A binder at this site had to cover exposed hydrophobic side chains while accommodating the charged groups scattered among them. The target was a resolvase/invertase-type recombinase catalytic domain-containing protein from Nocardia, and the binder was a nanobody, numbered here sequentially along its chain. Every structure and effect below came from computed predictions of the interface, not from measurement.

Target sequence: MTFLALGYLRTDVSRQQREWDEARIRSLARRLGYDLADTIACDADDPVQVQRLMETVHELDVEAVIVPTADHFDEHTVPAELIKVTDVITVAPEQTFARWSTGALPRHD

Starting nanobody: EVQLLESGGGLVQAGDSLRLSCAASGRTERIYSTGWFRQAPGKEREFVAAISGPGGSKYYADSVKGRFTISRDNAKNTVYLQMNSLKPEDTAIYYCAALLSSSRLDQNGNPDDDYWGQGTQVTVSS

The two are predicted to dock like this:
Amino acid sequence: MTFLALGYLRTDVSRQQREWDEARIRSLARRLGYDLADTIACDADDPVQVQRLMETVHELDVEAVIVPTADHFDEHTVPAELIKVTDVITVAPEQTFARWSTGALPRHD
Amino acid sequence: EVQLLESGGGLVQAGDSLRLSCAASGRTERIYSTGWFRQAPGKEREFVAAISGPGGSKYYADSVKGRFTISRDNAKNTVYLQMNSLKPEDTAIYYCAALLSSSRLDQNGNPDDDYWGQGTQVTVSS
């Protein structure tokens, strides 16, 4: 069984480095042992970028989102709402924001 | 299905060490993340440490960083929590939990099942 990841980038942040950013997302996914399902590219004009990303995470049942840097999110910060539904991994610096480490507890009866 | 069995708890003095084990059985290939959580009397259950994903990324609560180490032995399907420099405030029931890749979200967007062990008591006397 292979765990799925989804790449994410903003084209207005990557600019001329877009192919490099896509390549390093693929490289990190492979090194960490994920199957990379797709990479989503959004532009600056998309007002619901994170919401669309969260919908795709649910549709594809991915376990992690991989981004080049936190600069691809507003305020250069990985959104807490995204971390609640998936792990988020930055390439540079390499860092994982795990679902459970944000205070989201697994369900328990 | 997955079953989790904790072991290694006990009564120790402040400054001592303990090693907790979480042995998994059943459909263990589905485990995406294994974590340790603890609940002190009269308090809410809180996150302690987790090891996540095929890359084995490790995460710690601020209160245990530098003192606790999580590790994973895939050949034994076991996750360990090495607890050093124990303090009385570490006293709690420690639970391991597993997040499976096939977990589905419920109508509110929450996972609709999770797997938990029964817990192991750690008591640190001053």

In the starting model, binder Y32 in CDR1 lay against target F3, Y34, E63, D87 and R99, hydrogen bonding to Y34, D87 and the E63 backbone. Binder F37, F47, A50 and L99 gathered around target W100. CDR2 ran from target L32 to A98, and CDR3 reached target R107 near the C-terminus. Each candidate carried several binder mutations and was compared with the reference, the best design up to that point.

For S52→I in CDR2 with D106→Y, Q107→L and N108→D in CDR3, the predicted verdict on binding was favorable. Binder I52 exchanged the serine's hydrogen bond to target D87 for packing on A98. Position 106 gave up its salt bridge to target R107, and none of the new CDR3 side chains made steady contact, though binder S101 gained a hydrogen bond to target E63. The nonpolar packing may have helped, but no mutation was isolated. All four entered the reference.

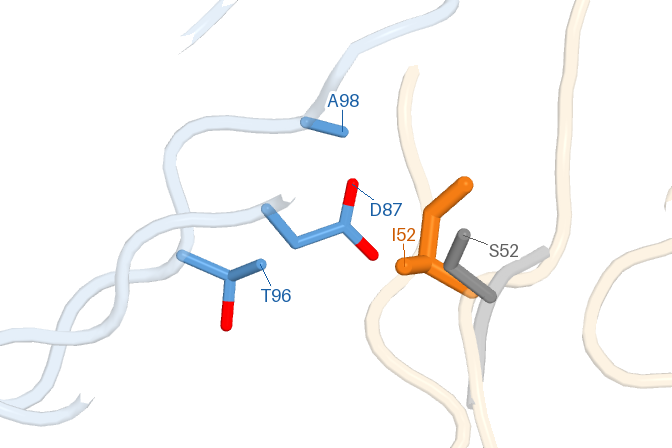
S52→I near target D87, T96 and A98, with the old side chain gray, the new one orange and target residues blue. Dashes in these pictures mark polar contacts in a single prediction; a bond that most other predictions lack is treated as absent in the text.

Y32→D with G35→A, both in CDR1, was expected to lower affinity sharply. The nanobody adopted a different pose, in which D32 had no steady partner and A35 lay against target W20, whereas the glycine had grazed W100. Aspartate probably could not replace the ring's packing and would have been unwelcome beside target E63 and D87.

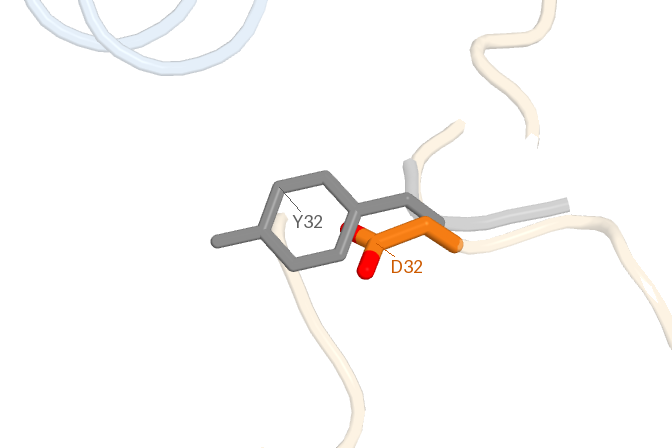
Y32→D, with the old binder overlaid on the new pose and no target residue near enough to draw.

The binder bearing Y59→F in CDR2 and S101→G in CDR3 outperformed the reference in the prediction. Without its hydroxyl, residue 59 lost a hydrogen bond to the target T96 backbone, and its ring moved from target T96 and S101 to T96 and A98. Binder G101 only brushed target F3 and E63, which the serine had engaged. Better seating of the ring or a freer loop could have outweighed the lost bonds. Both mutations were kept.

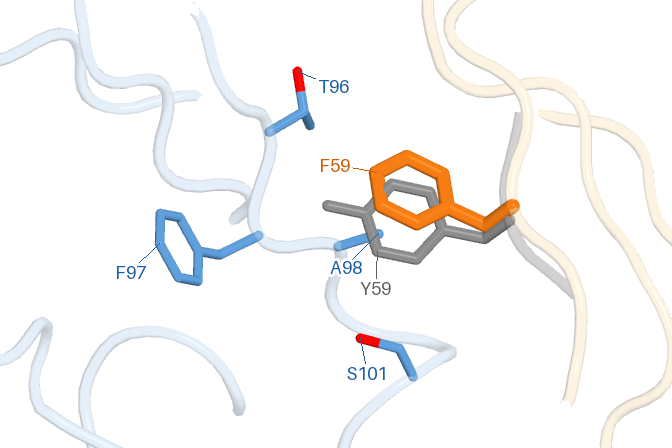
Y59→F beside target T96, F97, A98 and S101.

With P54→I in CDR2 and Y106→L in CDR3, modelled binding deteriorated greatly. Binder I54 added target L32 to the proline's contacts with F3, G33 and Y34, and L106 reached target R107. However, binder G55 lost its backbone hydrogen bond to target L32. Proline may have been shaping the turn, since the added packing alone did not explain such a decline.

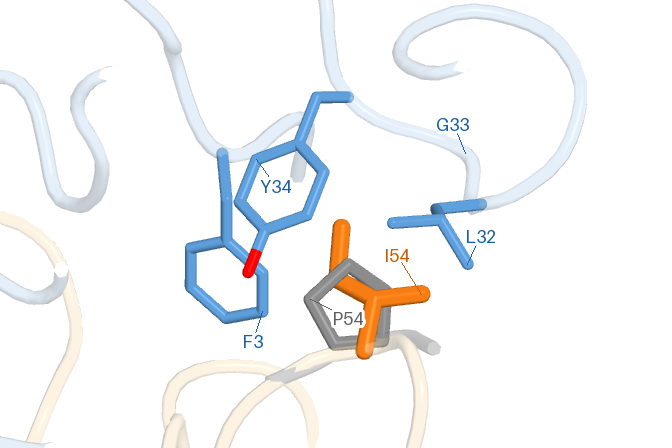
P54→I against target F3, L32, G33 and Y34.

For S33→L, F59→Y, R104→N and D112→P, the computed verdict was strongly unfavorable. Binder L33 still met target W100, but A50 lost its contact there, suggesting crowding around the indole. The tyrosine at 59 left target T96 and A98 for S101, and binder S57 lost its hydrogen bond to T96. Neither N104 nor P112 held the target, and new contacts from binder R45 and A97 did not compensate.

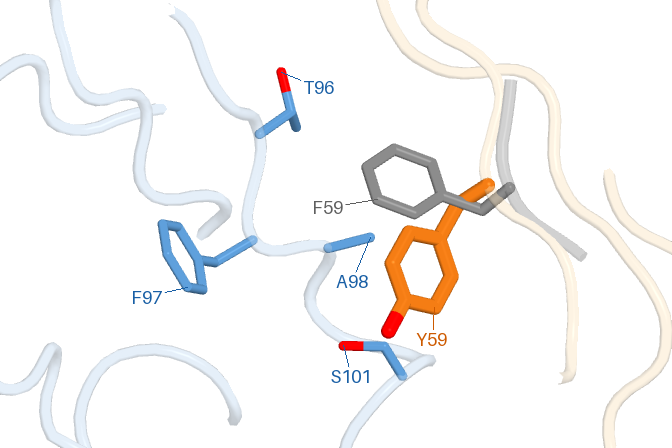
F59→Y near target T96, F97, A98 and S101.

G35→E, G55→P, L100→F and Y106→M together were expected to weaken binding severely. The pose shifted. Binder P55 rested on target L32 and Y34, but proline has no amide hydrogen, and the glycine's backbone bond to L32 disappeared. Binder M106 found target R99, while E35 and F100 found no steady partner. CDR1 also loosened from target M1, E63 and W100, so the damage could not be assigned to one position.

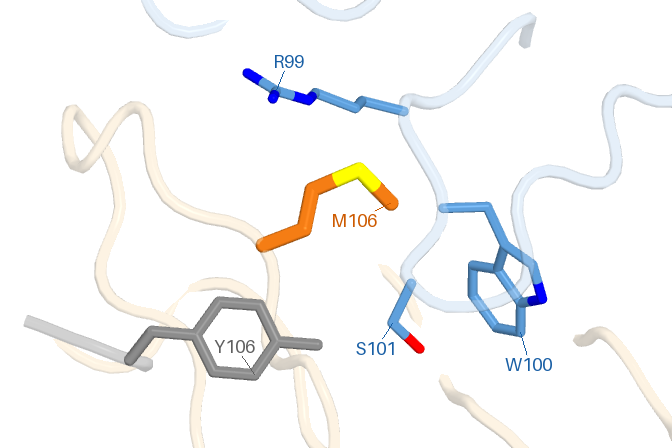
Y106→M near target R99, W100 and S101, with the old binder overlaid on the new pose.

The candidate bearing Y32→D and G35→S was predicted to fall far short of the reference. No reliable placement of the binder emerged, leaving no new contacts to interpret. Aspartate at 32 had now fared badly alongside two different small residues at 35, which cast suspicion on the loss of the tyrosine without clearing position 35.

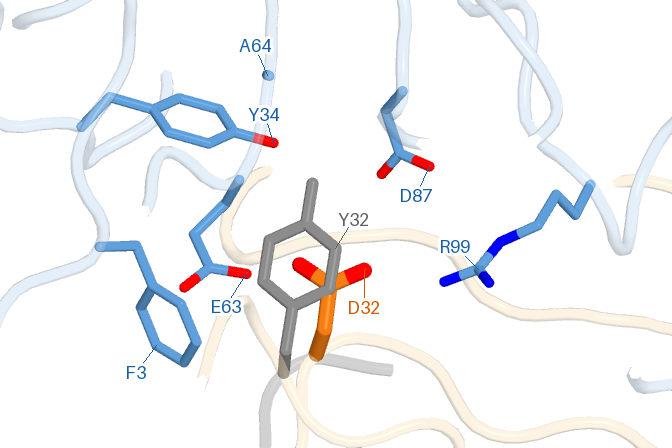
Y32→D with target F3, Y34, E63, A64, D87 and R99.

With Y32→R and R104→T, computed binding worsened greatly. In a shifted pose, binder R32 formed salt bridges with target E63 and D87 and still touched F3, but it lost Y34 and approached the like charge of target R99. Position 104 had no steady contact before or after. Matching the nearby acids was apparently no substitute for an aromatic ring with a hydroxyl.

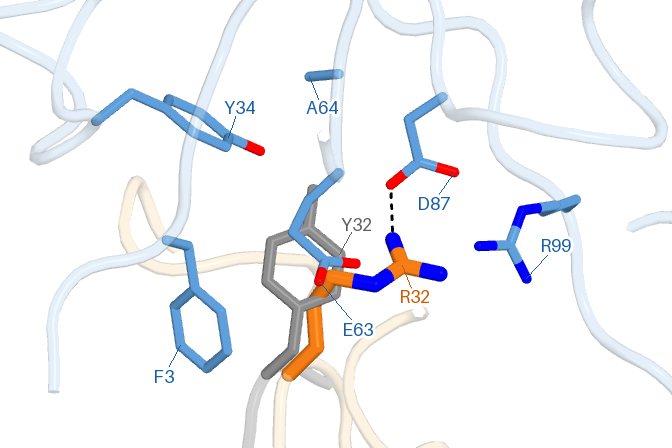
Y32→R among target F3, Y34, E63, D87 and R99.

For Y106→F and D112→S in CDR3, the predicted verdict was neutral. Neither ring at 106 engaged the target steadily, and the serine lost only a glancing contact with target H108. Binder S102 picked up a hydrogen bond to target E63 without evident benefit. Both mutated positions seemed peripheral, and the reference stood.

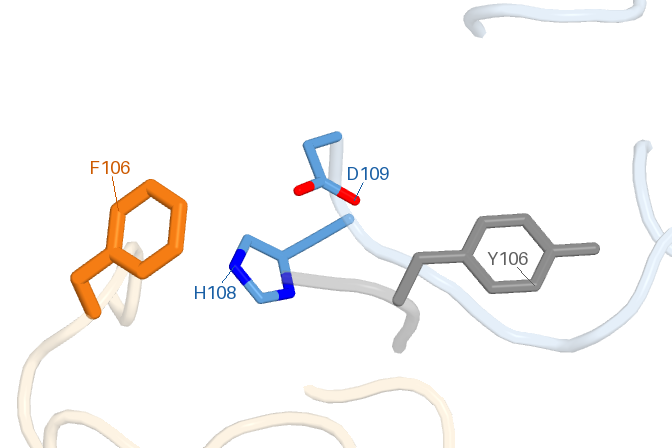
Y106→F near target H108 and D109, with the old binder overlaid on the new pose.

I31→T, Y32→E, P54→I and F59→Y were expected to lower affinity. The nanobody docked differently, with E32 forming a salt bridge to target R30 and Y59 lying on target E19, while T31 and I54 had no steady contact. Both CDR1 and CDR2 had lost side chains fitted to the F3 and Y34 patch or its surroundings, which plausibly explained the relocation.

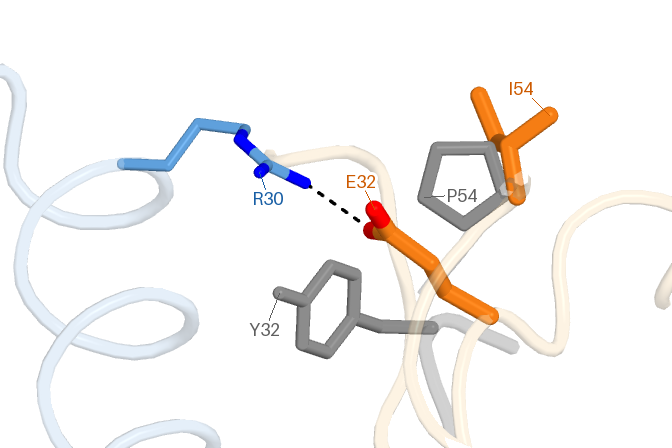
Y32→E and P54→I with target R30, the old binder overlaid on the new pose.

The binder bearing S33→A, I52→L, F59→Y and R104→G did far worse than the reference in the model. Binder A33 stayed on target W100, and position 104 remained unengaged. Binder L52 only skimmed target A98 and its neighbors, while Y59 traded target T96 for S101. Binder S57 again lost its bond to T96, and binder R30 left target M1. The CDR2 fit looked sensitive to small changes in shape.

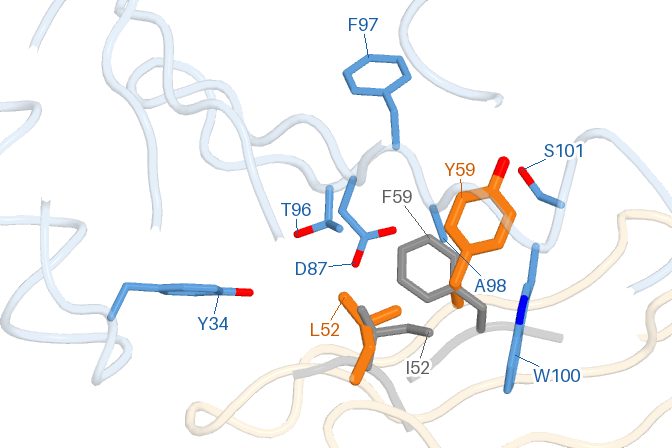
F59→Y and I52→L near target Y34, D87, T96, A98 and S101.

With A97→S and Y106→I in CDR3, predicted binding remained about the same. Binder S97 lightly touched target W100, as the alanine had, and also P106, while I106 made no steady contact. Binder S33 slipped from target W100 at no apparent cost. Position 106 did not seem to need a ring, and neither mutation was adopted.

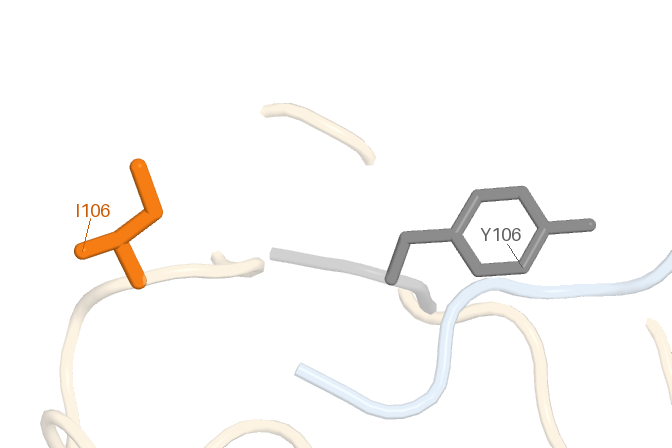
Y106→I, with the old binder overlaid on the new pose and no target residue near enough to draw.

For S57→P in CDR2 and L99→R in CDR3, the computed verdict was favorable. Binder P57 replaced a hydrogen bond to target T96 with packing. Binder R99 kept the leucine's contact with target W100 and added a salt bridge to E63, despite lying near the target's own R99. Arginine's aliphatic stem and charged tip plausibly suited this mixed surface, although the mutations were not separated. The pose shifted, binder Y32 lost its bond to the target E63 backbone, and binder R104 now reached target D35. This became the reference.

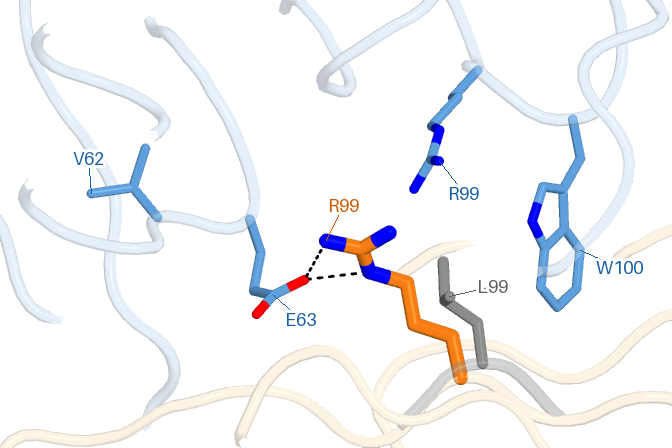
L99→R among target V62, E63, R99 and W100.

Y32→K, I52→L, P54→D and R104→M were expected to reduce affinity drastically. The prediction gave no trustworthy pose. The mutations had removed the binder's tyrosine and proline from target F3 and Y34, altered the contact with A98 and eliminated the salt bridge to D35, so any of them could have contributed.

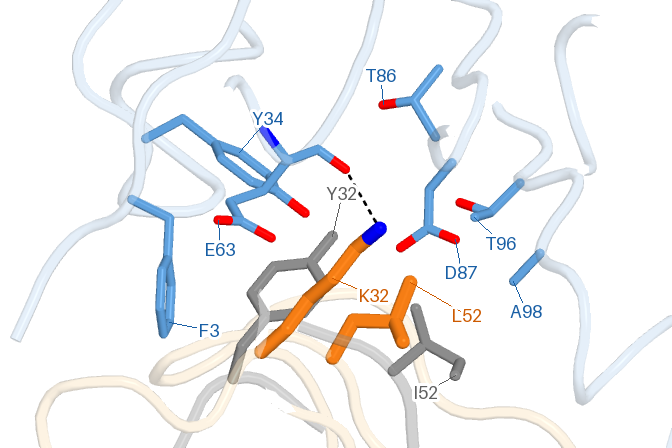
Y32→K and I52→L with target F3, Y34, E63, D87, T96 and A98.

The binder bearing E29→D in CDR1 and G53→R in CDR2 was predicted to perform like the reference, which was retained. Position 29 stayed marginal. Binder R53 packed on target L32 and Y34 and hydrogen bonded to T96, but binder P54 withdrew from target G33 and Y34, and G55 lost its backbone bond to L32. Gains and losses apparently cancelled, so that bond was not indispensable.

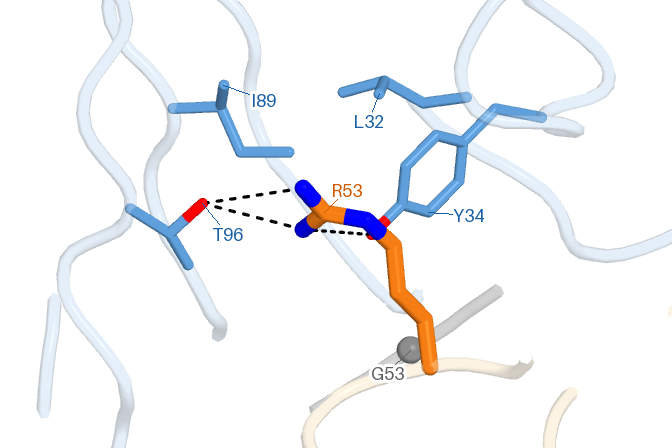
G53→R beside target L32, Y34, I89 and T96.

With G101→E and R104→A in CDR3, modelled binding fell steeply. Binder E101 packed on target F3 but put a carboxylate where the glycine had been close to target E63. Alanine at 104 lost the arginine's salt bridge to target D35 and its hydrogen bond to the L36 backbone. Both mutations made the loop more negative against an acidic surface, a likely reason for the decline.

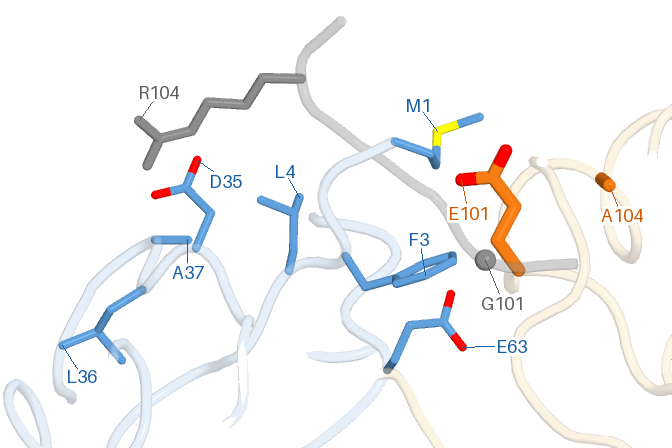
G101→E and R104→A near target F3, D35, L36 and E63.

For T34→V in CDR1 and D112→P in CDR3, the predicted verdict was unfavorable. Binder V34 grazed target W100 just as threonine had, and P112 lost only faint contacts with target R99 and R107. The contacts did not explain the result, though proline may have constrained the loop.

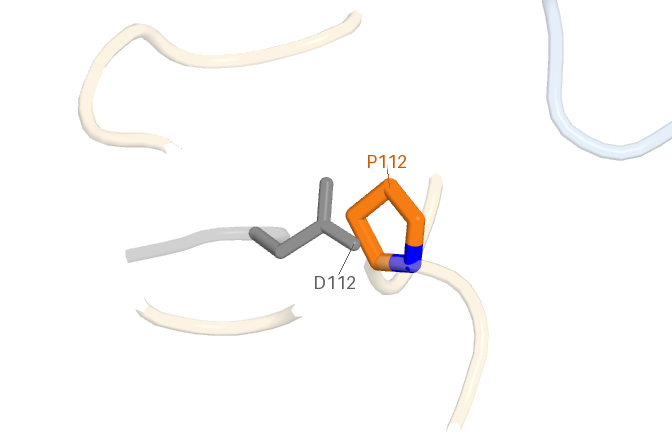
D112→P, with the old binder overlaid on the new pose and no target residue near enough to draw.

The best design overall carried S52→I, S57→P, Y59→F, L99→R, S101→G, D106→Y, Q107→L and N108→D. Its interface was confidently modelled, and it was predicted to bind far better than the starting nanobody.

Its sequence: EVQLLESGGGLVQAGDSLRLSCAASGRTERIYSTGWFRQAPGKEREFVAAIIGPGGPKFYADSVKGRFTISRDNAKNTVYLQMNSLKPEDTAIYYCAARLGSSRLYLDGNPDDDYWGQGTQVTVSS

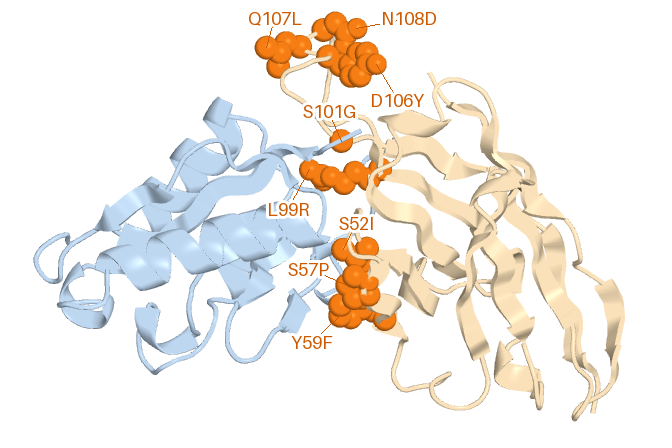
The final complex, with the target pale blue, the binder pale orange and side chains that differ from the start as orange spheres.

The predictions favored tyrosine at binder position 32, packing on target F3 and Y34 and hydrogen bonding to Y34 and D87. They favored a largely nonpolar CDR2, with P54 and G55 by target L32, and I52, P57 and F59 over T96 and A98. Binder F37, F47 and A50 enclosed target W100, while D114 and W116 covered P106. In CDR3, the preferred arrangement set binder R99 and R104 against target E63 and D35, with glycine at 101 and S102 bonding to target L4, D61 and E63. Binder position 106 tolerated varied hydrophobic residues.

The changes to avoid in the binder, each seen only alongside other mutations, were a charged residue at 32, an acid at 101, proline at 55 or 112, a return to tyrosine at 59, and replacement of G35, I52, P54 or R104.